The binder covered a patch of strands and adjoining loops, mixing nonpolar side chains with charged ones, on a Paenibacillus protein containing a cyanophage baseplate Pam3 plug gp18 domain. All structures and binding outcomes described here were computed, not measured.

Target sequence: MYRLNINKAAVPYRFEVVIANVRYQWEIRYNDMFDFFTVDLSTGGEVLVVGEPLVYGSSLFQSMGDERFPRFTITPLDQSGIVETVTWGTLQETVFLEVEP

Starting 94-residue minibinder: GKELTEEDLDKFLDLAMYLAKAMKKGNPDAHKKIKPLIKVLKEEFNIDMSKEEVKELIKKLAKLYAENGGKITVKAVEEMKKFVKEYIEKYKKQ

Co-folded model of the target and the binder:
Amino acid sequence: MYRLNINKAAVPYRFEVVIANVRYQWEIRYNDMFDFFTVDLSTGGEVLVVGEPLVYGSSLFQSMGDERFPRFTITPLDQSGIVETVTWGTLQETVFLEVEP
Amino acid sequence: GKELTEEDLDKFLDLAMYLAKAMKKGNPDAHKKIKPLIKVLKEEFNIDMSKEEVKELIKKLAKLYAENGGKITVKAVEEMKKFVKEYIEKYKKQ
Repeated sequence: MYRLNINKAAVPYRFEVVIANVRYQWEIRYNDMFDFFTVDLSTGGEVLVVGEPLVYGSSLFQSMGDERFPRFTITPLDQSGIVETVTWGTLQETVFLEVEP
Repeated sequence: GKELTEEDLDKFLDLAMYLAKAMKKGNPDAHKKIKPLIKVLKEEFNIDMSKEEVKELIKKLAKLYAENGGKITVKAVEEMKKFVKEYIEKYKKQ
């Protein structure tokens, strides 16, 4: 298990991430009206997901049987268990994107 | 109230999908965002929705999401944005 690092101060921005040897393009965005983050996911120029919300304890990109999606789980978690929300103030402070192979 | 832009609808749909996911998991954060949503809709857009009406909207969006195989694809987003716009504009006051 490892953490996917993001630069929340630079949102919105796009970056490439390799998960299980598959290259994905992420665009991370921040909804300042309601204080939460979303991710757009693409691979090979094809958009797979638009506006996937970062919800505490809920795995990202859950898709049944679509092999284009990441095969690993990515979940926003505070391993201390104290904070149970993903906001500007918590992301990359106490809540991290935990990747489990 | 000001007019809904495409950017406003994007933000409302994003929140609606957040709420659908959070409510399905029983995440208490959902309660924290429903009241601000109602307030923004009323004060900035002259759209008067009750808590129950917001929850019904979220329930219908969750159904559309499930019908798209549990994915938020580009086509699904367009369909859901149209639904959200039509739904909330029924509650718009002059």

Binder helix 1 lay across target F36, P53 and V55, helix 2 flanked target F34, and a later loop and helix 4 reached target V47, V50 and F69. Each mutant was made from the best design so far, and its mutations were kept only if predicted binding improved.

In the first mutant, K11L/D29T, helix 1 gave up a lysine that contacted target N31 and M33 and paired with D32, while helix 2 gave up an aspartate hydrogen-bonded to target T85. When both were replaced, the predicted complex was about as tight as before. The new residues only grazed the target, suggesting that the original polar contacts were dispensable, although new packing of binder P36 against target F34 may have compensated.

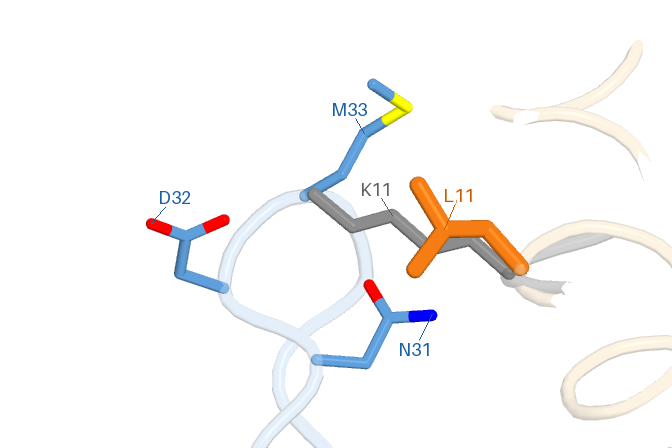
K11L is shown near target N31, D32 and M33, with the old side chain gray, the new one orange and target residues blue. Here and below, any dashes link polar atoms that lie close in one sampled model; some don't hold up in repeat predictions, and the text doesn't count them.

K71Y/T73V altered the later loop, where K71 formed a salt bridge with target D66, touched F69 and sat near the like-charged R68, and T73 brushed target L48 and V50. Here the mutations kept modelled binding steady. Y71 rested against target V49 and F69, V73 made no lasting contact, and binder I72 stopped packing against target V50, so gains and losses may have cancelled.

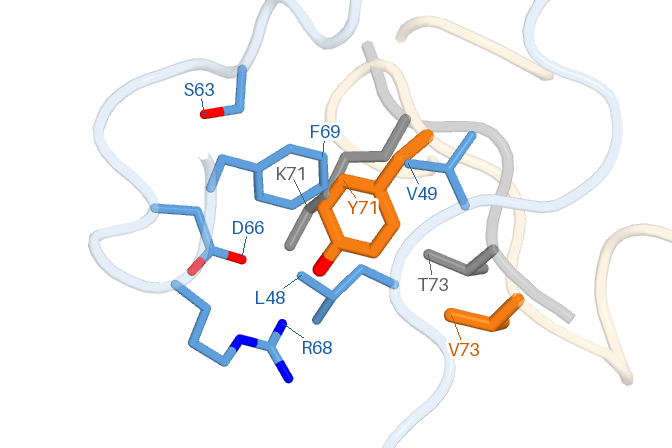
K71Y/T73V is shown with target L48, V49, S63, D66, R68 and F69.

L15W/K21L changed helix 1, where L15 lay against target F34 and F36. K21 paired with target E52, ran along P53, V55 and S58, and hydrogen-bonded to the S59 backbone. Against the best design so far, this mutant was predicted to lose heavily on binding. It could not be placed reliably on the target. Crowding by tryptophan and loss of the lysine's polar bonds were both plausible causes.

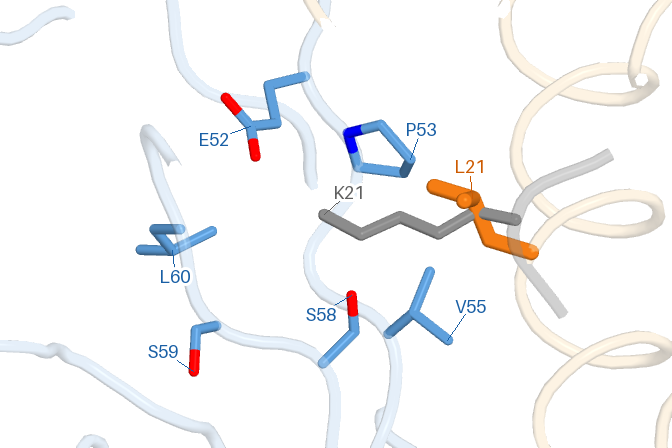
K21L is shown with target E52, P53, V55, S58, S59 and L60.

D29E/I72A lengthened the aspartate bonded to target T85 and shortened a loop isoleucine that met target V50 through both side chain and backbone. With these mutations, the computed complex was essentially no different in strength. E29 touched target T85 without a hydrogen bond, and A72 kept only the backbone bond, implying that the isoleucine side chain added little.

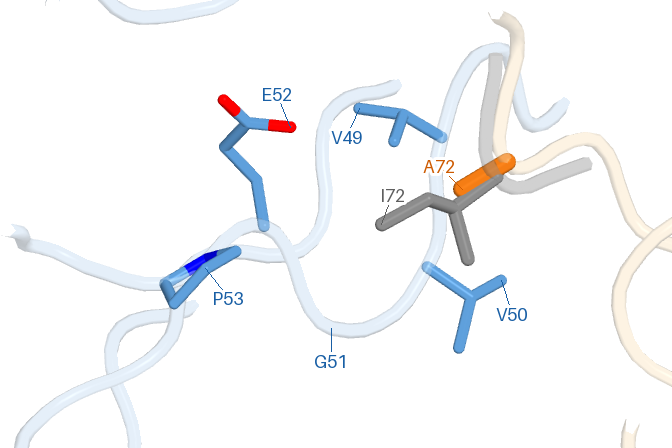
I72A is shown beside target residues V49 to P53.

I72V trimmed the same partner of target V50 by one carbon. Here predicted binding held level. V72 only skimmed target V49 and V50 and lacked the backbone hydrogen bond, so even that bond appeared nonessential.

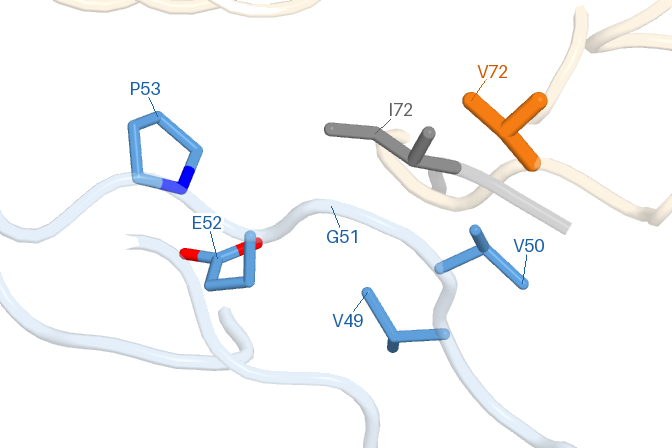
I72V is shown beside target residues V49 to P53.

K33E reversed the charge of a helix 2 lysine that hydrogen-bonded to the backbone of target F34 and D35. Compared with the best design so far, it was expected to bind far more weakly. E33 scarcely reached target F34, and binder D29 lost its bond to target T85. Glutamate cannot donate hydrogen bonds to backbone carbonyls, and it may also have been repelled by target D35.

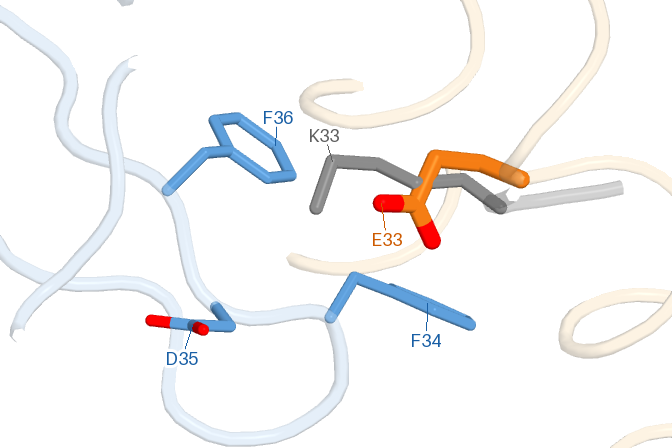
K33E is shown with target F34, D35 and F36.

N27L replaced a loop asparagine that hydrogen-bonded to the backbone of target Y56. When leucine was introduced, the modelled complex was about equally tight. L27 lay loosely beside target V55, Y56 and S58, suggesting that the lost bond had contributed little.

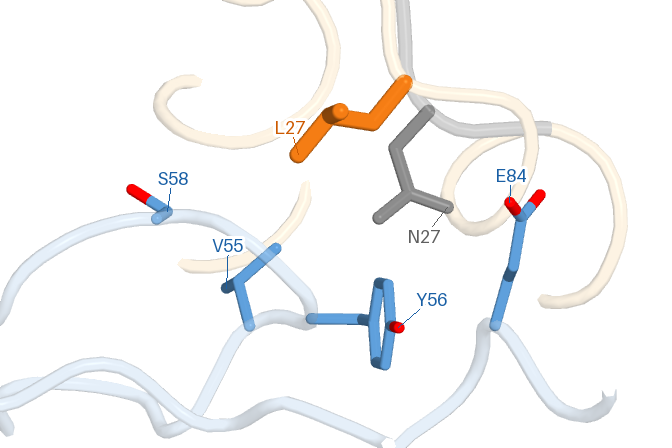
N27L is shown with target V55, Y56, S58 and E84.

K33Y put a neutral aromatic ring in place of the lysine bonded to the backbone of target F34 and D35. Here the mutation lowered predicted binding. Y33 only brushed target F34, and binder N27 lost its bond to target Y56. Since an uncharged replacement also fell short, the lysine's own interactions probably mattered, beyond any repulsion of glutamate.

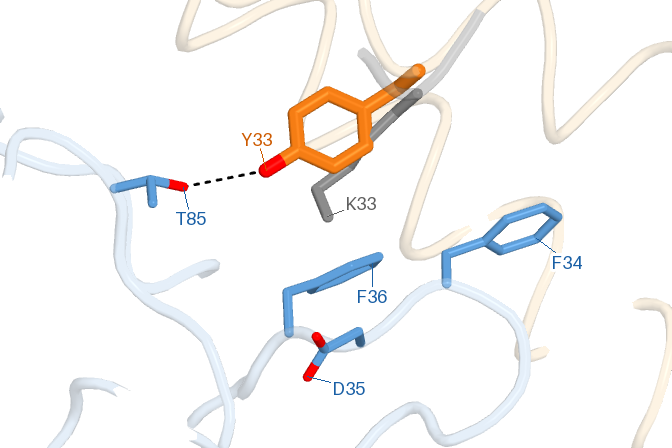
K33Y is shown with target F34, D35, F36 and T85.

D14W/K21Y replaced two charged residues of helix 1: D14, which paired with target R29 and touched F36 and T38, and K21, the partner of target E52 and S59. Against the best design so far, it lost by a wide margin in computed binding. W14 met target F36, V50 and G51, and Y21 met target E52, P53 and V55. This packing apparently could not replace both salt bridges and the backbone bond, though each mutation's share was unresolved.

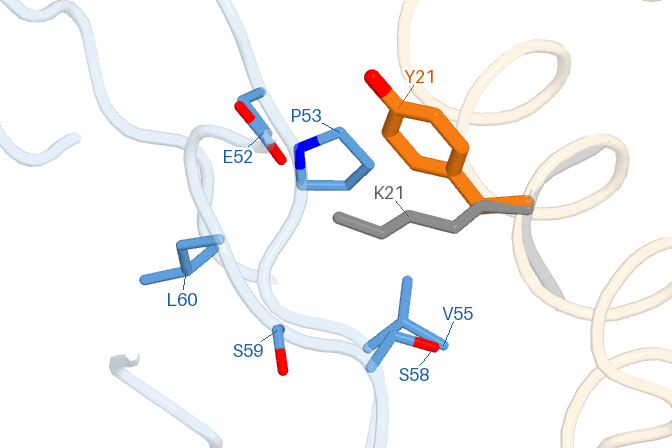
K21Y, from D14W/K21Y, is shown with target E52, P53, V55 and S59.

Y18F removed the hydroxyl from a helix 1 ring seated on target F36, P53 and V55. With phenylalanine there, the predicted complex was neither clearly tighter nor weaker. F18 kept the same contacts, so the ring was probably what suited this nonpolar patch.

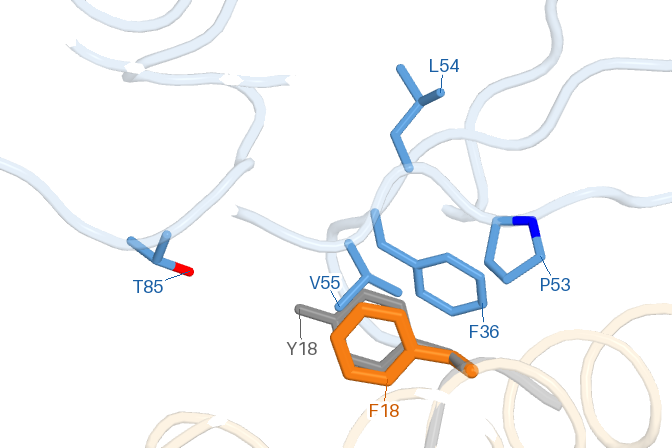
Y18F is shown with target F36, P53, L54, V55 and T85.

D14H changed only the aspartate paired with target R29. Here expected binding stayed about the same. H14 lay against target F36, T38 and G51 without the salt bridge, suggesting that a negative charge was not required at this position.

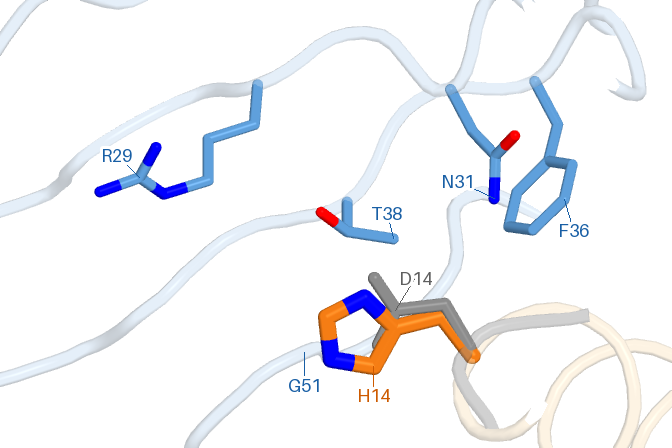
D14H is shown with target R29, N31, F36, T38 and G51.

K21Y/G70Q exchanged the lysine paired with target E52 and a loop glycine that grazed target Q62. Set against the best design so far, it was predicted to lose on binding. Y21 kept the packing and hydrogen-bonded to target E52 and the S59 backbone, Q70 stayed peripheral, and binder V40 gained contact with target M33. Loss of the positive charge would fit every K21 mutant, but a cost from replacing the flexible glycine could not be excluded.

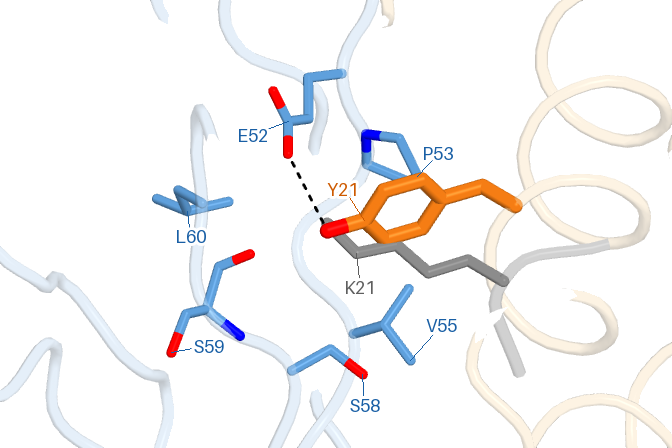
K21Y, from K21Y/G70Q, is shown with target E52, P53, V55 and S59.

K11H replaced the helix 1 lysine that contacted target N31, D32 and M33. When histidine was introduced, the computed complex was of similar strength. H11 hardly met target N31 and binder F12 left target M33, while binder K25 gained a bond to the backbone of target G57. As with leucine, the salt bridge to target D32 seemed expendable.

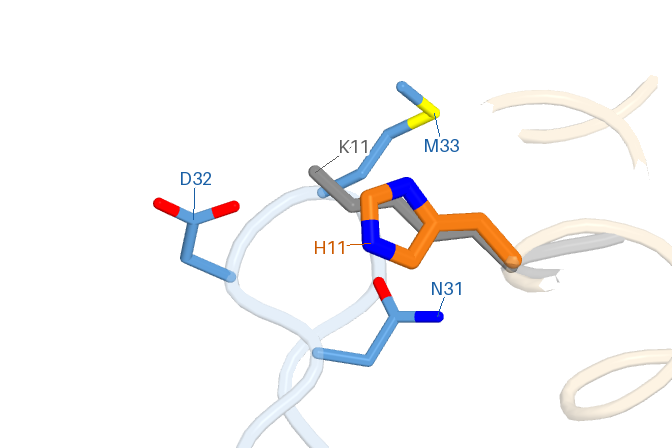
K11H is shown with target N31, D32 and M33.

K25Y altered a lysine at the end of helix 1 that lightly touched target S58. Here modelled binding was largely unchanged. Y25 leaned on target Q62 and hydrogen-bonded to it, and the contacts did not explain why this brought no gain.

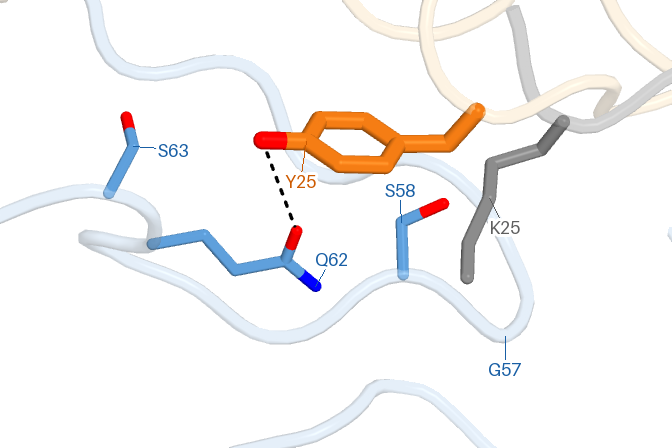
K25Y is shown with target G57, S58, Q62 and S63.

P36K replaced a helix 2 proline in marginal contact with target F34. Against the best design so far, it won on predicted binding and was carried forward. K36 lay along target F34 and hydrogen-bonded to the M33 backbone, and binder K25 bonded to the backbone of target G57. Binder F12 left target M33, and binder N27 and D29 lost their bonds to target Y56 and T85. A second lysine gripping this target loop probably outweighed those losses, and removing a proline may also have steadied the helix.

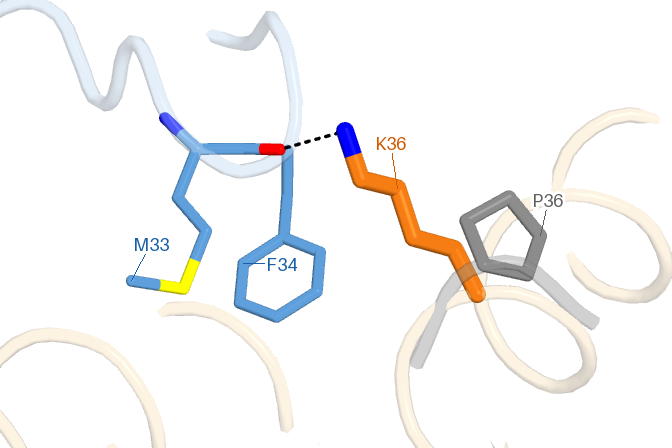
P36K is shown with target M33 and F34.

N27L was then made in the P36K background, where the asparagine bonded to the backbone of target E84. With leucine added, the predicted complex was again about as tight. L27 packed against target Y56, binder K25 settled on target G57, and binder D29 regained its bond to target T85, apparently an even exchange.

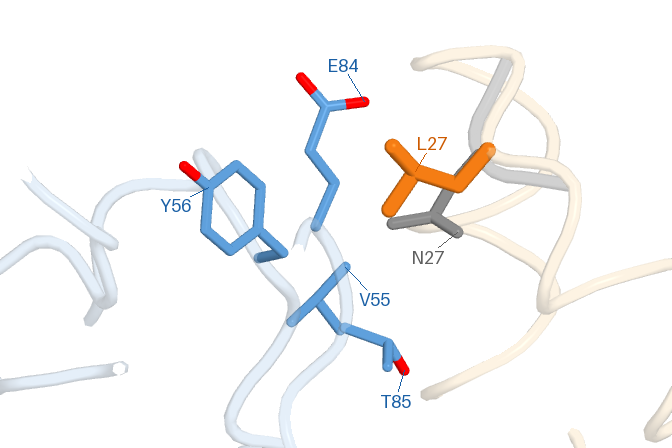
N27L is shown with target V55, Y56, E84 and T85.

Y65K/K71Y changed a helix 3 tyrosine that grazed target E52 and the loop lysine that paired with target D66 close to R68. Here the mutations raised predicted binding, and both were kept. K65 still only grazed target E52, whereas Y71 lay against target V49 and F69. Tyrosine may have traded repulsion for nonpolar packing, and K65 may have attracted target E52 at a distance. Neither could be credited alone, particularly as K71Y had given no gain alongside T73V.

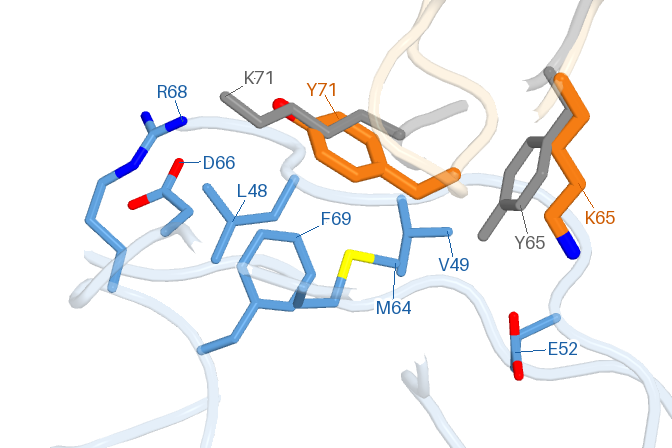
Y65K/K71Y is shown with target V49, E52, D66, R68 and F69.

The best design overall carried P36K/Y65K/K71Y and was predicted to bind far better than the starting design, with a confidently modelled interface.

Final sequence: GKELTEEDLDKFLDLAMYLAKAMKKGNPDAHKKIKKLIKVLKEEFNIDMSKEEVKELIKKLAKLKAENGGYITVKAVEEMKKFVKEYIEKYKKQ

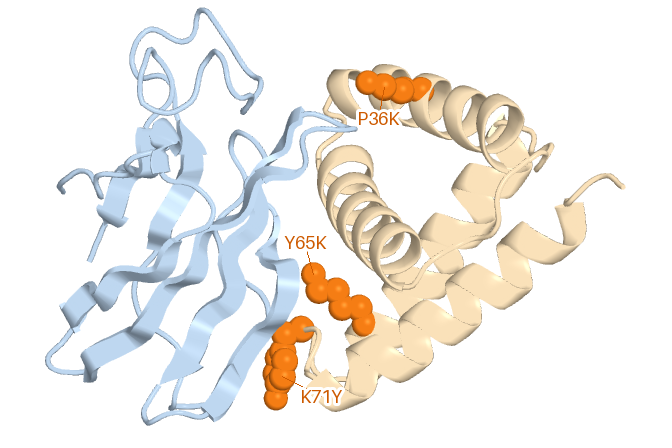
The final complex is shown with the target pale blue, the binder pale orange and the side chains that differ from the start as orange spheres.

Overall, the predictions favored a nonpolar center flanked by lysines. Binder F12, L15 and L37 covered target F34, and either tyrosine or phenylalanine at position 18 covered target F36, P53 and V55. Lysines at binder positions 33 and 36 bonded to the target backbone at F34 and M33, while binder K21 engaged target E52 and S59. Binder V74 and V77 covered target V47 and V50, and nearby a tyrosine at 71, facing target V49 and F69, was favored together with lysine at 65. Binder positions 11, 25, 27, 29 and 72 tolerated the replacements tried, and position 14 accepted histidine. The predictions argued against an acidic or aromatic residue at 33 and against every combination that removed K21, most strongly those that also put tryptophan at 14 or 15.